The target was a CooT family nickel-binding protein from the Chloroflexota, a small protein whose sequence may be a single domain of something larger. The binder was an antibody Fv, a heavy variable domain (HC) paired with a light variable domain (LC).

Target sequence: MCIATVYVDEAGRMERVMQDVISVESENYGILLTTILGEEKLLEGKIKDIDFLKHSVIVEKDTSNK
Starting binder, HC then LC: VH: QVQLVQSGAEVKKPGSSVKVSCKASGGTSSNLLISWVRQAPGQGLEWMGWIYIGDGDTNYAQKFQGRVIITADESSNTAYMELNSLKSEDTAVYYCAKEIEVISLLSGPSHFYLINIWGQGTMVTVSS VL: DIVLTQTPLSLPVSLGDQASISCRSSQSLLDSNGNTYLHWYLQKPGQSPKLLIYKVSYRYSGVPDRFSGSGSGTDFTLKISRVEAEDLGVYFCSQNYPGSPTTFGAGTKLELK

Residues were numbered sequentially along each chain as shown, not by an antibody scheme. The target site was mostly strand: Val8, Glu10, Glu15, Val17, Leu32, the run from Gly38 to Glu44, and Glu60. Loops supplied Glu27, Asn28, Tyr29, Leu37, Gly45, Lys61 and Asn65. It was a mixed surface, with nonpolar valines and leucines set among many glutamates and a few lysines. Every structure and every ranking here was computed from predicted interfaces; none was measured in a laboratory.

The starting design was the first reference. Its predicted placement on the target was too uncertain for any contact to be trusted, so what its residues touched could not be stated.

Trial 1 made two replacements: HC leucine 106 to glutamine, in CDR3, and LC tyrosine 60 to leucine, in CDR2. No dependable contacts were known for either old residue. The design ranked level with the reference, which was kept. In the new model, the backbone of HC Gln106 hydrogen-bonded to target Lys61, while LC Leu60 only grazed Asn28. Since the backbone made the first contact, the glutamine side chain probably added little.

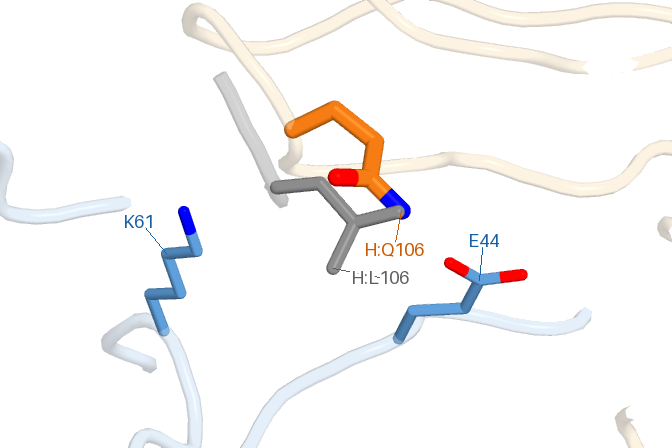
Trial 1, HC leucine 106 to glutamine, with the old side chain in gray, the new one in orange and target residues Glu44 and Lys61 in blue. Each close-up shows one of several predicted models, with close polar atoms joined by dashes; only those that persist from model to model count as bonds in the text.

Trial 2 made three replacements in HC CDR3, valine 102 to methionine, isoleucine 103 to asparagine and serine 104 to glutamate, plus LC serine 61 to histidine in CDR2. The old contacts were again unknown. The design ranked lower, and the reference stayed. No reliable placement emerged. One plausible factor was the extra negative charge of Glu104 facing a glutamate-rich target, but four changes came together and none could be singled out.

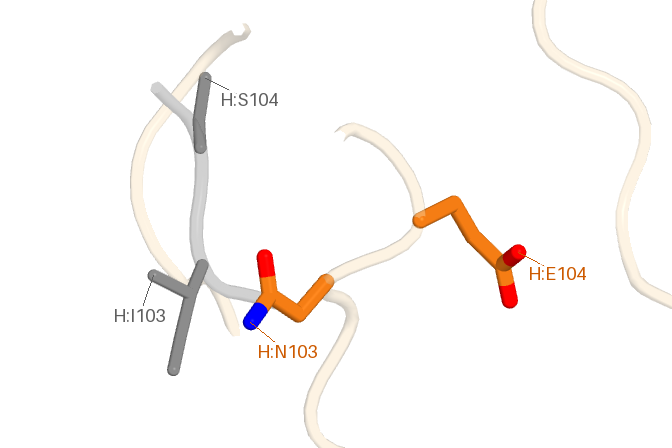
Trial 2, HC isoleucine 103 to asparagine and serine 104 to glutamate, with the old binder laid onto the new pose and no target residue close enough to be drawn.

Trial 3 was a single replacement, HC isoleucine 100 to asparagine, in CDR3. What Ile100 touched in the reference was not known with confidence. The design ranked lower and was set aside. The new placement was also uncertain, so contacts could not explain the drop; the likely cause was the exchange of a nonpolar side chain for a polar one.

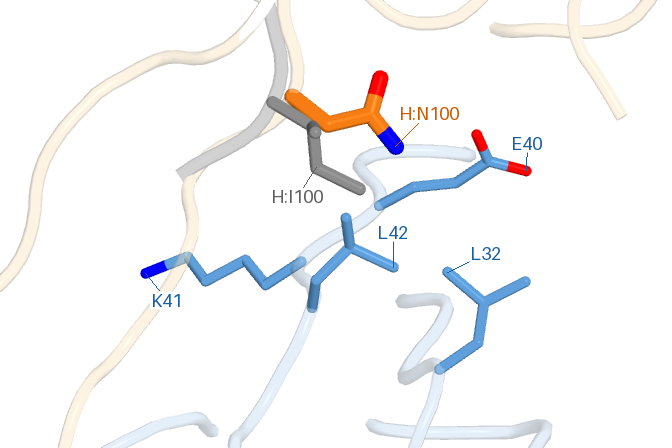
Trial 3, HC isoleucine 100 to asparagine, with target residues Leu32, Glu40, Lys41 and Leu42.

Trial 4 combined HC glycine 26 to leucine in CDR1, HC isoleucine 100 to proline and isoleucine 117 to leucine in CDR3, and LC tyrosine 58 to asparagine in CDR2. None had a trustworthy contact beforehand. The result ranked below the reference, which was retained. No firm contacts appeared afterwards either. Proline is smaller than isoleucine and stiffens the backbone, which may have hurt, though the other three changes could share the blame.

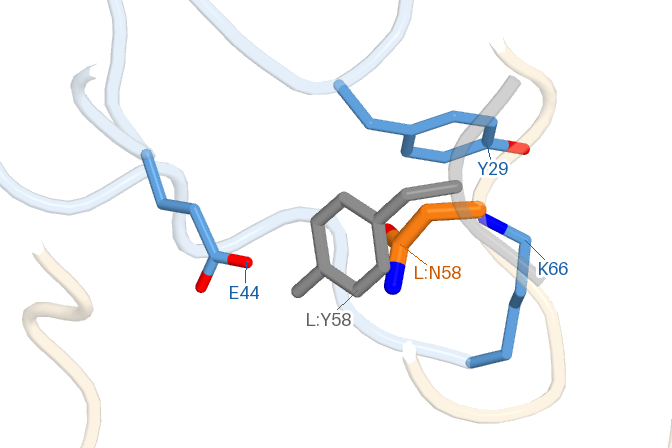
Trial 4, LC tyrosine 58 to asparagine, with target residues Tyr29, Glu44 and Lys66.

Trial 5 also made four replacements: HC leucine 106 to arginine and isoleucine 117 to tyrosine in CDR3, with LC lysine 55 to tyrosine and tyrosine 58 to valine in CDR2. The contacts of the old residues remained unresolved. This design ranked lower as well, leaving the reference unchanged. With no dependable new pose, the contacts gave no explanation, and the group could not be untangled.

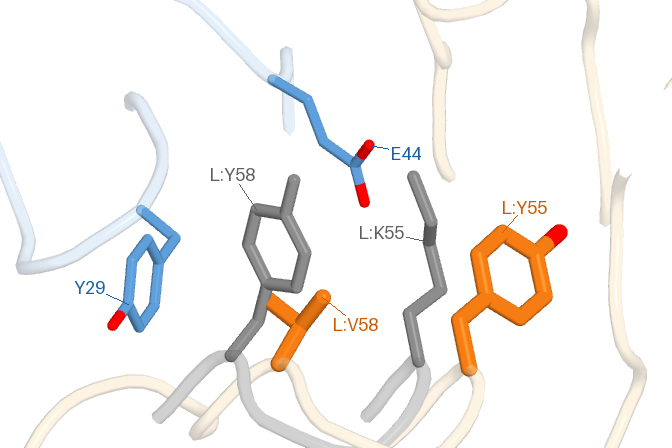
Trial 5, LC tyrosine 58 to valine and lysine 55 to tyrosine, with target residues Tyr29 and Glu44.

Trial 6 paired HC isoleucine 117 to glutamine with LC tyrosine 58 to asparagine. Neither old side chain had an established partner on the target. The ranking did not move, and the reference was kept. The new model was no clearer than the old. Asparagine 58 had also been part of trial 4, but here it came without a penalty.

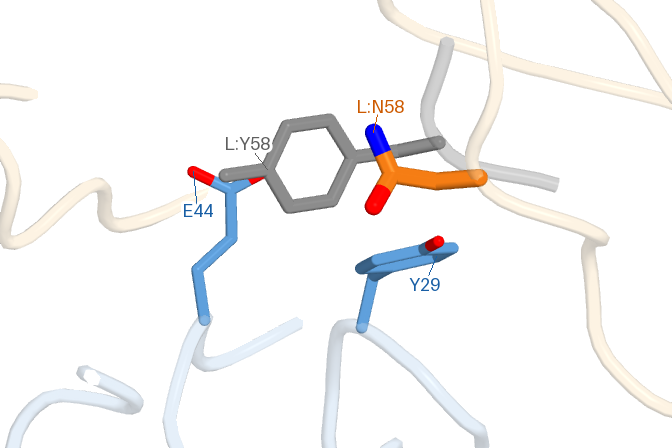
Trial 6, LC tyrosine 58 to asparagine, with target residues Tyr29 and Glu44.

Trial 7 changed one residue, LC serine 57 to valine, in CDR2. Ser57 had no known contact in the reference. The two designs ranked about equally, so the reference stood. No reliable contact was seen for Val57, and nothing in the model showed why a nonpolar side chain should matter or not matter here.

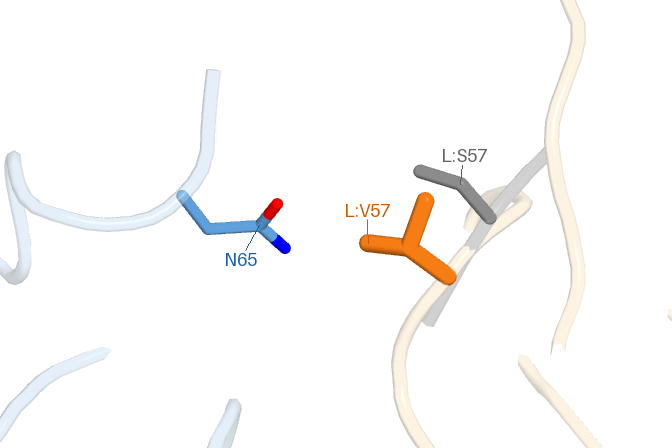
Trial 7, LC serine 57 to valine, with target residue Asn65.

Trial 8 joined HC isoleucine 103 to asparagine, in CDR3, with LC serine 61 to lysine, in CDR2. Earlier contacts were uncertain for both. The design ranked lower, and the reference was not replaced. The new placement was just as unsure. Asparagine 103 had now featured in two lower-ranked designs, which hinted that a nonpolar residue was preferred there, but it had never been tried alone.

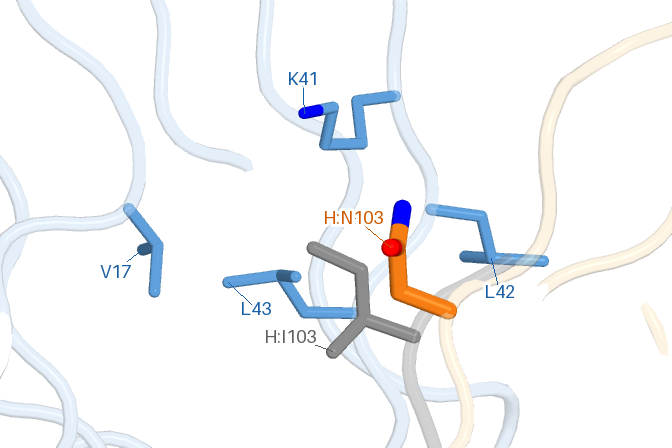
Trial 8, HC isoleucine 103 to asparagine, with target residues Val17, Lys41, Leu42 and Leu43.

Trial 9 made four HC replacements: serine 29 to arginine in CDR1, and isoleucine 100 to proline, proline 109 to glycine and isoleucine 117 to valine in CDR3. No old contact could be stated with confidence. The outcome was a lower ranking, and the reference remained in place. No contacts could be trusted in the new model. As in trial 4, proline at 100 removed nonpolar bulk, a possible but unproven cause.

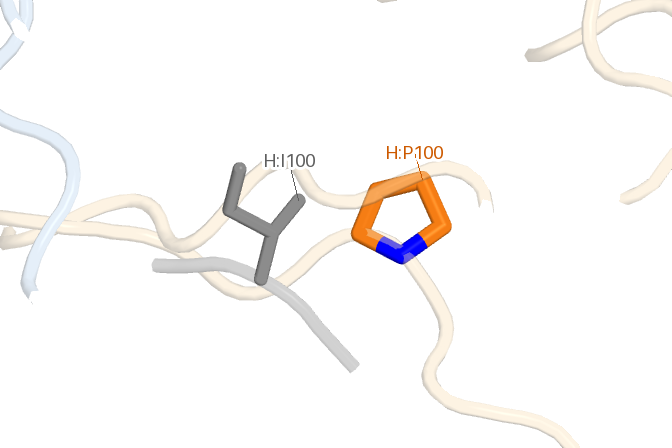
Trial 9, HC isoleucine 100 to proline, with the old binder laid onto the new pose and no target residue close enough to be drawn.

Trial 10 replaced two neighbors in LC CDR2, tyrosine 58 to alanine and arginine 59 to asparagine. Their contacts in the reference were unknown. Removing an aromatic ring and a positive charge left the ranking essentially unchanged, and the reference was kept. The pose stayed uncertain, so it could not be said whether either side chain had been near the target at all.

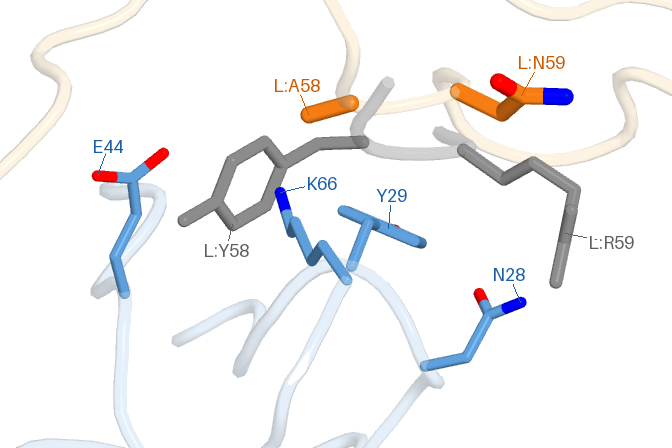
Trial 10, LC tyrosine 58 to alanine and arginine 59 to asparagine, with target residues Asn28, Tyr29, Glu44 and Lys66.

Trial 11 brought HC isoleucine 100 to leucine, leucine 106 to phenylalanine and glycine 108 to histidine, all in CDR3, together with LC serine 61 to leucine. The old contacts were still undetermined. The design ranked about even with the reference, which was carried on. This time contacts could be read: HC Leu100 lay against target Leu32, Glu40, Lys41 and Leu42, HC Phe106 against Lys61, and LC Leu61 against Glu27, while HC His108 held nothing steadily. Leucine kept position 100 nonpolar, which may be why it was tolerated.

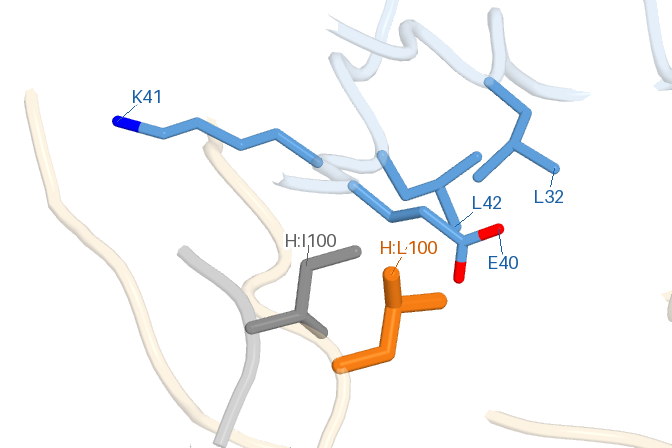
Trial 11, HC isoleucine 100 to leucine, with target residues Leu32, Glu40, Lys41 and Leu42.

Trial 12 put two arginines into LC CDR2, at tyrosine 58 and at tyrosine 60. Neither tyrosine had a confirmed contact. The design ranked far higher and became the new reference. LC Arg58 packed against target Tyr29 and Glu44 and formed a salt bridge with Glu44; LC Arg60 formed a salt bridge with Glu27, and its backbone hydrogen-bonded to Asn28. Positive charge opposite two glutamates was the likely reason, although the arginines were not tested separately.

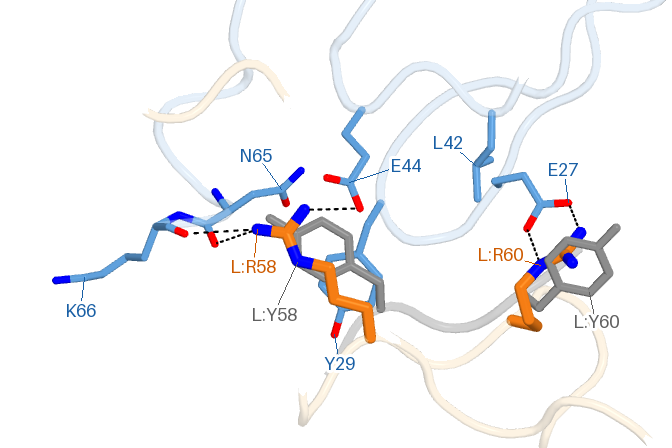
Trial 12, LC tyrosine 58 to arginine and tyrosine 60 to arginine, with target residues Glu27, Tyr29, Leu42, Glu44, Asn65 and Lys66.

Trial 13 combined HC leucine 105 to phenylalanine, in CDR3, with LC serine 57 to arginine. In the reference, Leu105 packed against target Val8, Leu43, Glu44, Glu60 and Lys61, and Ser57 brushed Tyr29. The design ranked lower and was dropped. Phe105 kept all of those neighbors but Glu60, whereas LC Arg57 settled against Lys66, an awkward meeting of two positive charges that may have contributed. HC Ser104 gained a hydrogen bond to Glu44, but three contacts disappeared: HC Val102 packing on Glu44, the HC Leu106 backbone bond to Lys61, and the LC Tyr54 hydrogen bond to Glu44.

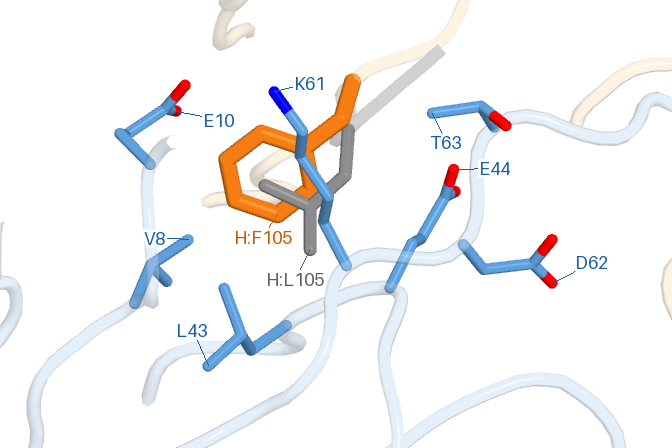
Trial 13, HC leucine 105 to phenylalanine, with target residues Val8, Glu10, Leu43, Glu44, Lys61, Asp62 and Thr63.

Trial 14 was one replacement, HC proline 109 to isoleucine, in CDR3. Pro109 had made only light contact with target Val8, Glu10 and Glu15. The design ranked higher and took over as the reference. Ile109 now packed properly against Val8 and Glu15. Its larger nonpolar side chain probably covered Val8 better, and because nothing else was changed, the gain belonged to this replacement.

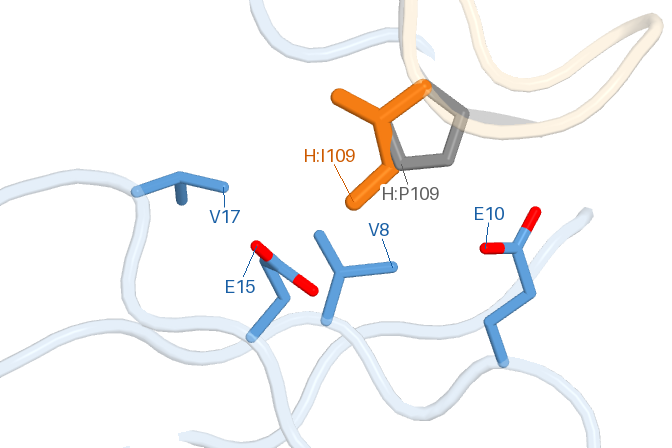
Trial 14, HC proline 109 to isoleucine, with target residues Val8, Glu10, Glu15 and Val17.

Trial 15 changed HC leucine 105 to isoleucine. Leu105 packed against target Val8, Leu43, Glu44 and Lys61. The design ranked lower, so the reference held. Ile105 still met Val8 and Lys61 but exchanged Leu43 and Glu44 for Val59 and Glu60. HC Ser104 gained a hydrogen bond to Glu44, and the HC Leu106 backbone bond to Lys61 was lost. Both side chains are nonpolar, so the difference more likely lay in shape than in polarity.

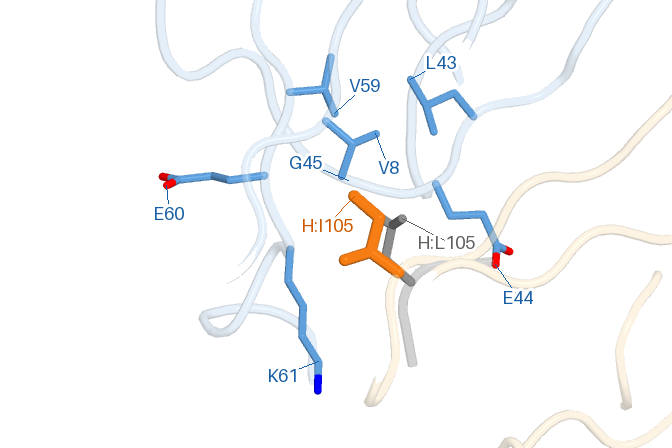
Trial 15, HC leucine 105 to isoleucine, with target residues Val8, Leu43, Glu44, Gly45, Val59, Glu60 and Lys61.

Trial 16 tested LC serine 61 to lysine by itself. The backbone of Ser61 hydrogen-bonded to target Glu27. The ranking was unchanged, and the reference was kept. Lys61 of the LC made the same backbone bond to Glu27. Because the side chain was not responsible for that contact, swapping it probably had little to disturb.

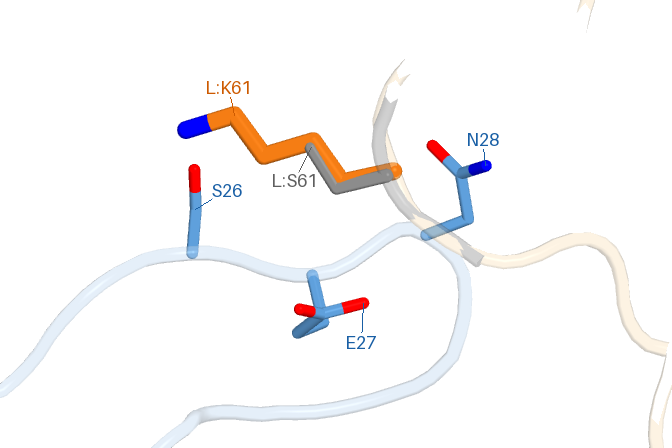
Trial 16, LC serine 61 to lysine, with target residues Ser26, Glu27 and Asn28.

Trial 17 made four replacements: HC leucine 106 to serine and serine 107 to arginine in CDR3, LC tyrosine 54 to methionine in the framework beside CDR2, and LC arginine 58 to tyrosine. Before, the Leu106 backbone hydrogen-bonded to target Lys61, and Ser107 had no steady contact. LC Tyr54 packed on Leu42 and Glu44 and hydrogen-bonded to Glu44; LC Arg58 packed on Tyr29 and Glu44 with a salt bridge to Glu44. The design ranked higher and became the reference. HC Ser106 kept its backbone bond, and HC Arg107 still held nothing steady. LC Met54 packed on Tyr29 and Leu42, and LC Tyr58 on Tyr29. HC Ile100 gained packing on Leu42, HC Val102 gained packing on Tyr29, and the HC Ile103 backbone gained a bond to Tyr29. In exchange, HC Val102 and LC Lys55 gave up packing on Glu44, and HC Leu105 gave up Leu43. More nonpolar and aromatic contact around Tyr29 and Leu42 may have outweighed the lost salt bridge, but no single replacement could be credited.

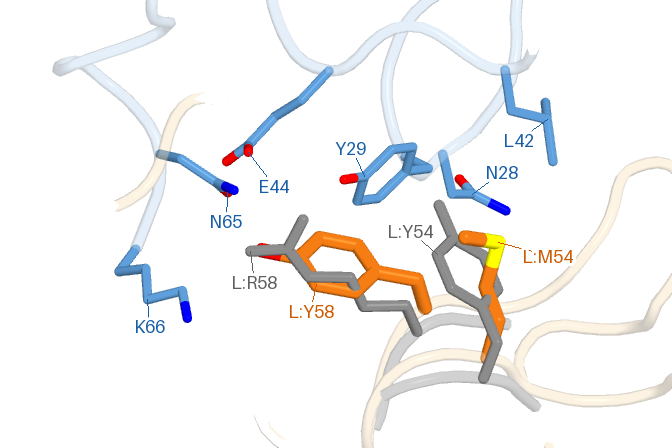
Trial 17, LC arginine 58 to tyrosine and tyrosine 54 to methionine, with target residues Asn28, Tyr29, Leu42, Glu44, Asn65 and Lys66.

Trial 18 changed HC isoleucine 109 to proline and LC arginine 60 to serine. Ile109 packed on target Val8 and Glu15; Arg60 formed a salt bridge with Glu27 and packed on Leu42. The design ranked lower, and the reference stayed. HC Pro109 leaned on Glu10 instead, and LC Ser60 merely skimmed Asn28. Also gone were the backbone pairing of HC Ser29 with Leu37, HC Ile100 packing on Lys41, and the HC Ile103 backbone bond to Tyr29. Loss of the charge pair with Glu27 was a likely contributor, inseparable from the change at 109.

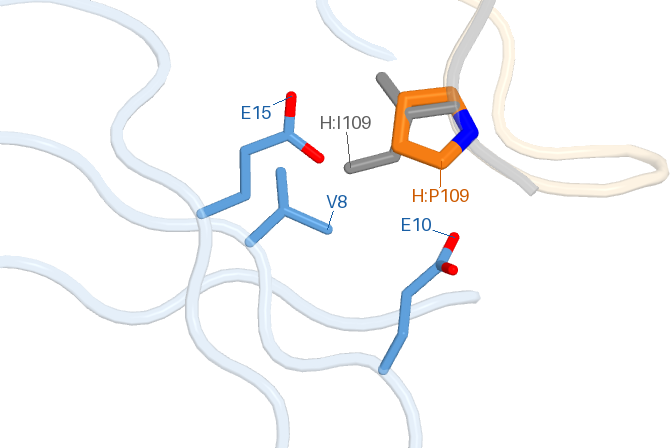
Trial 18, HC isoleucine 109 to proline, with target residues Val8, Glu10 and Glu15.

The best design overall was therefore the one from trial 17, which ranked far higher than the start and had a confident predicted interface.

Final binder, HC then LC: VH: QVQLVQSGAEVKKPGSSVKVSCKASGGTSSNLLISWVRQAPGQGLEWMGWIYIGDGDTNYAQKFQGRVIITADESSNTAYMELNSLKSEDTAVYYCAKEIEVISLSRGISHFYLINIWGQGTMVTVSS VL: DIVLTQTPLSLPVSLGDQASISCRSSQSLLDSNGNTYLHWYLQKPGQSPKLLIMKVSYRRSGVPDRFSGSGSGTDFTLKISRVEAEDLGVYFCSQNYPGSPTTFGAGTKLELK

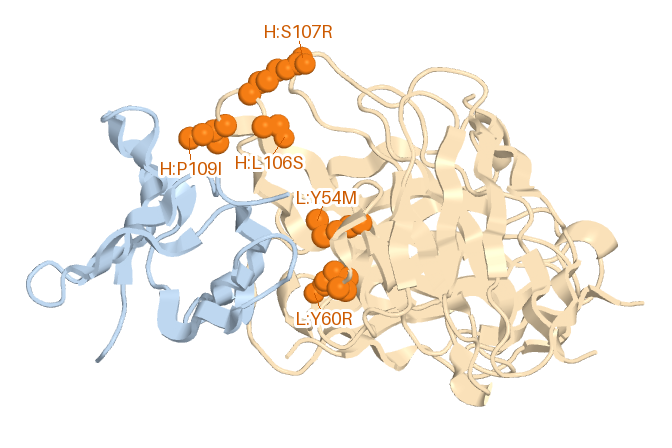
The whole final complex, with the target in pale blue, the binder in pale orange and the side chains that differ from the start as orange spheres.

For this target, the predictions favored an HC CDR3 that laid nonpolar side chains along the strands. Ile100 and Ile103 covered Lys41 and its leucine neighbors, and Leu105 and Ile109 met at Val8. Position 100 accepted leucine within a neutral group but not asparagine, and proline there appeared only in lower-ranked groups. Position 103 probably wanted to stay nonpolar too. At 105, leucine was preferred to isoleucine, and phenylalanine fared worse in a pair. At 109, isoleucine was clearly preferred to proline. HC Glu101 added a salt bridge with Lys41, despite sitting near Glu39, and backbone bonds from CDR1 and CDR3 tied the loops to the strands. Position 106 mattered mainly through its backbone.

On the LC, the predictions favored a positive charge at 60 to meet Glu27, though arginine there was never tested alone. Position 58 worked as arginine against Glu44 or as tyrosine against Tyr29, each in a successful group, while methionine 54 suited Tyr29 and Leu42 in the best design. Position 61 was forgiving, since its backbone made the contact. The things to avoid were polar residues where CDR3 covers the strands, small or rigid ones at HC 100 and, probably, positive charge crowding Lys66 or added negative charge facing the glutamates.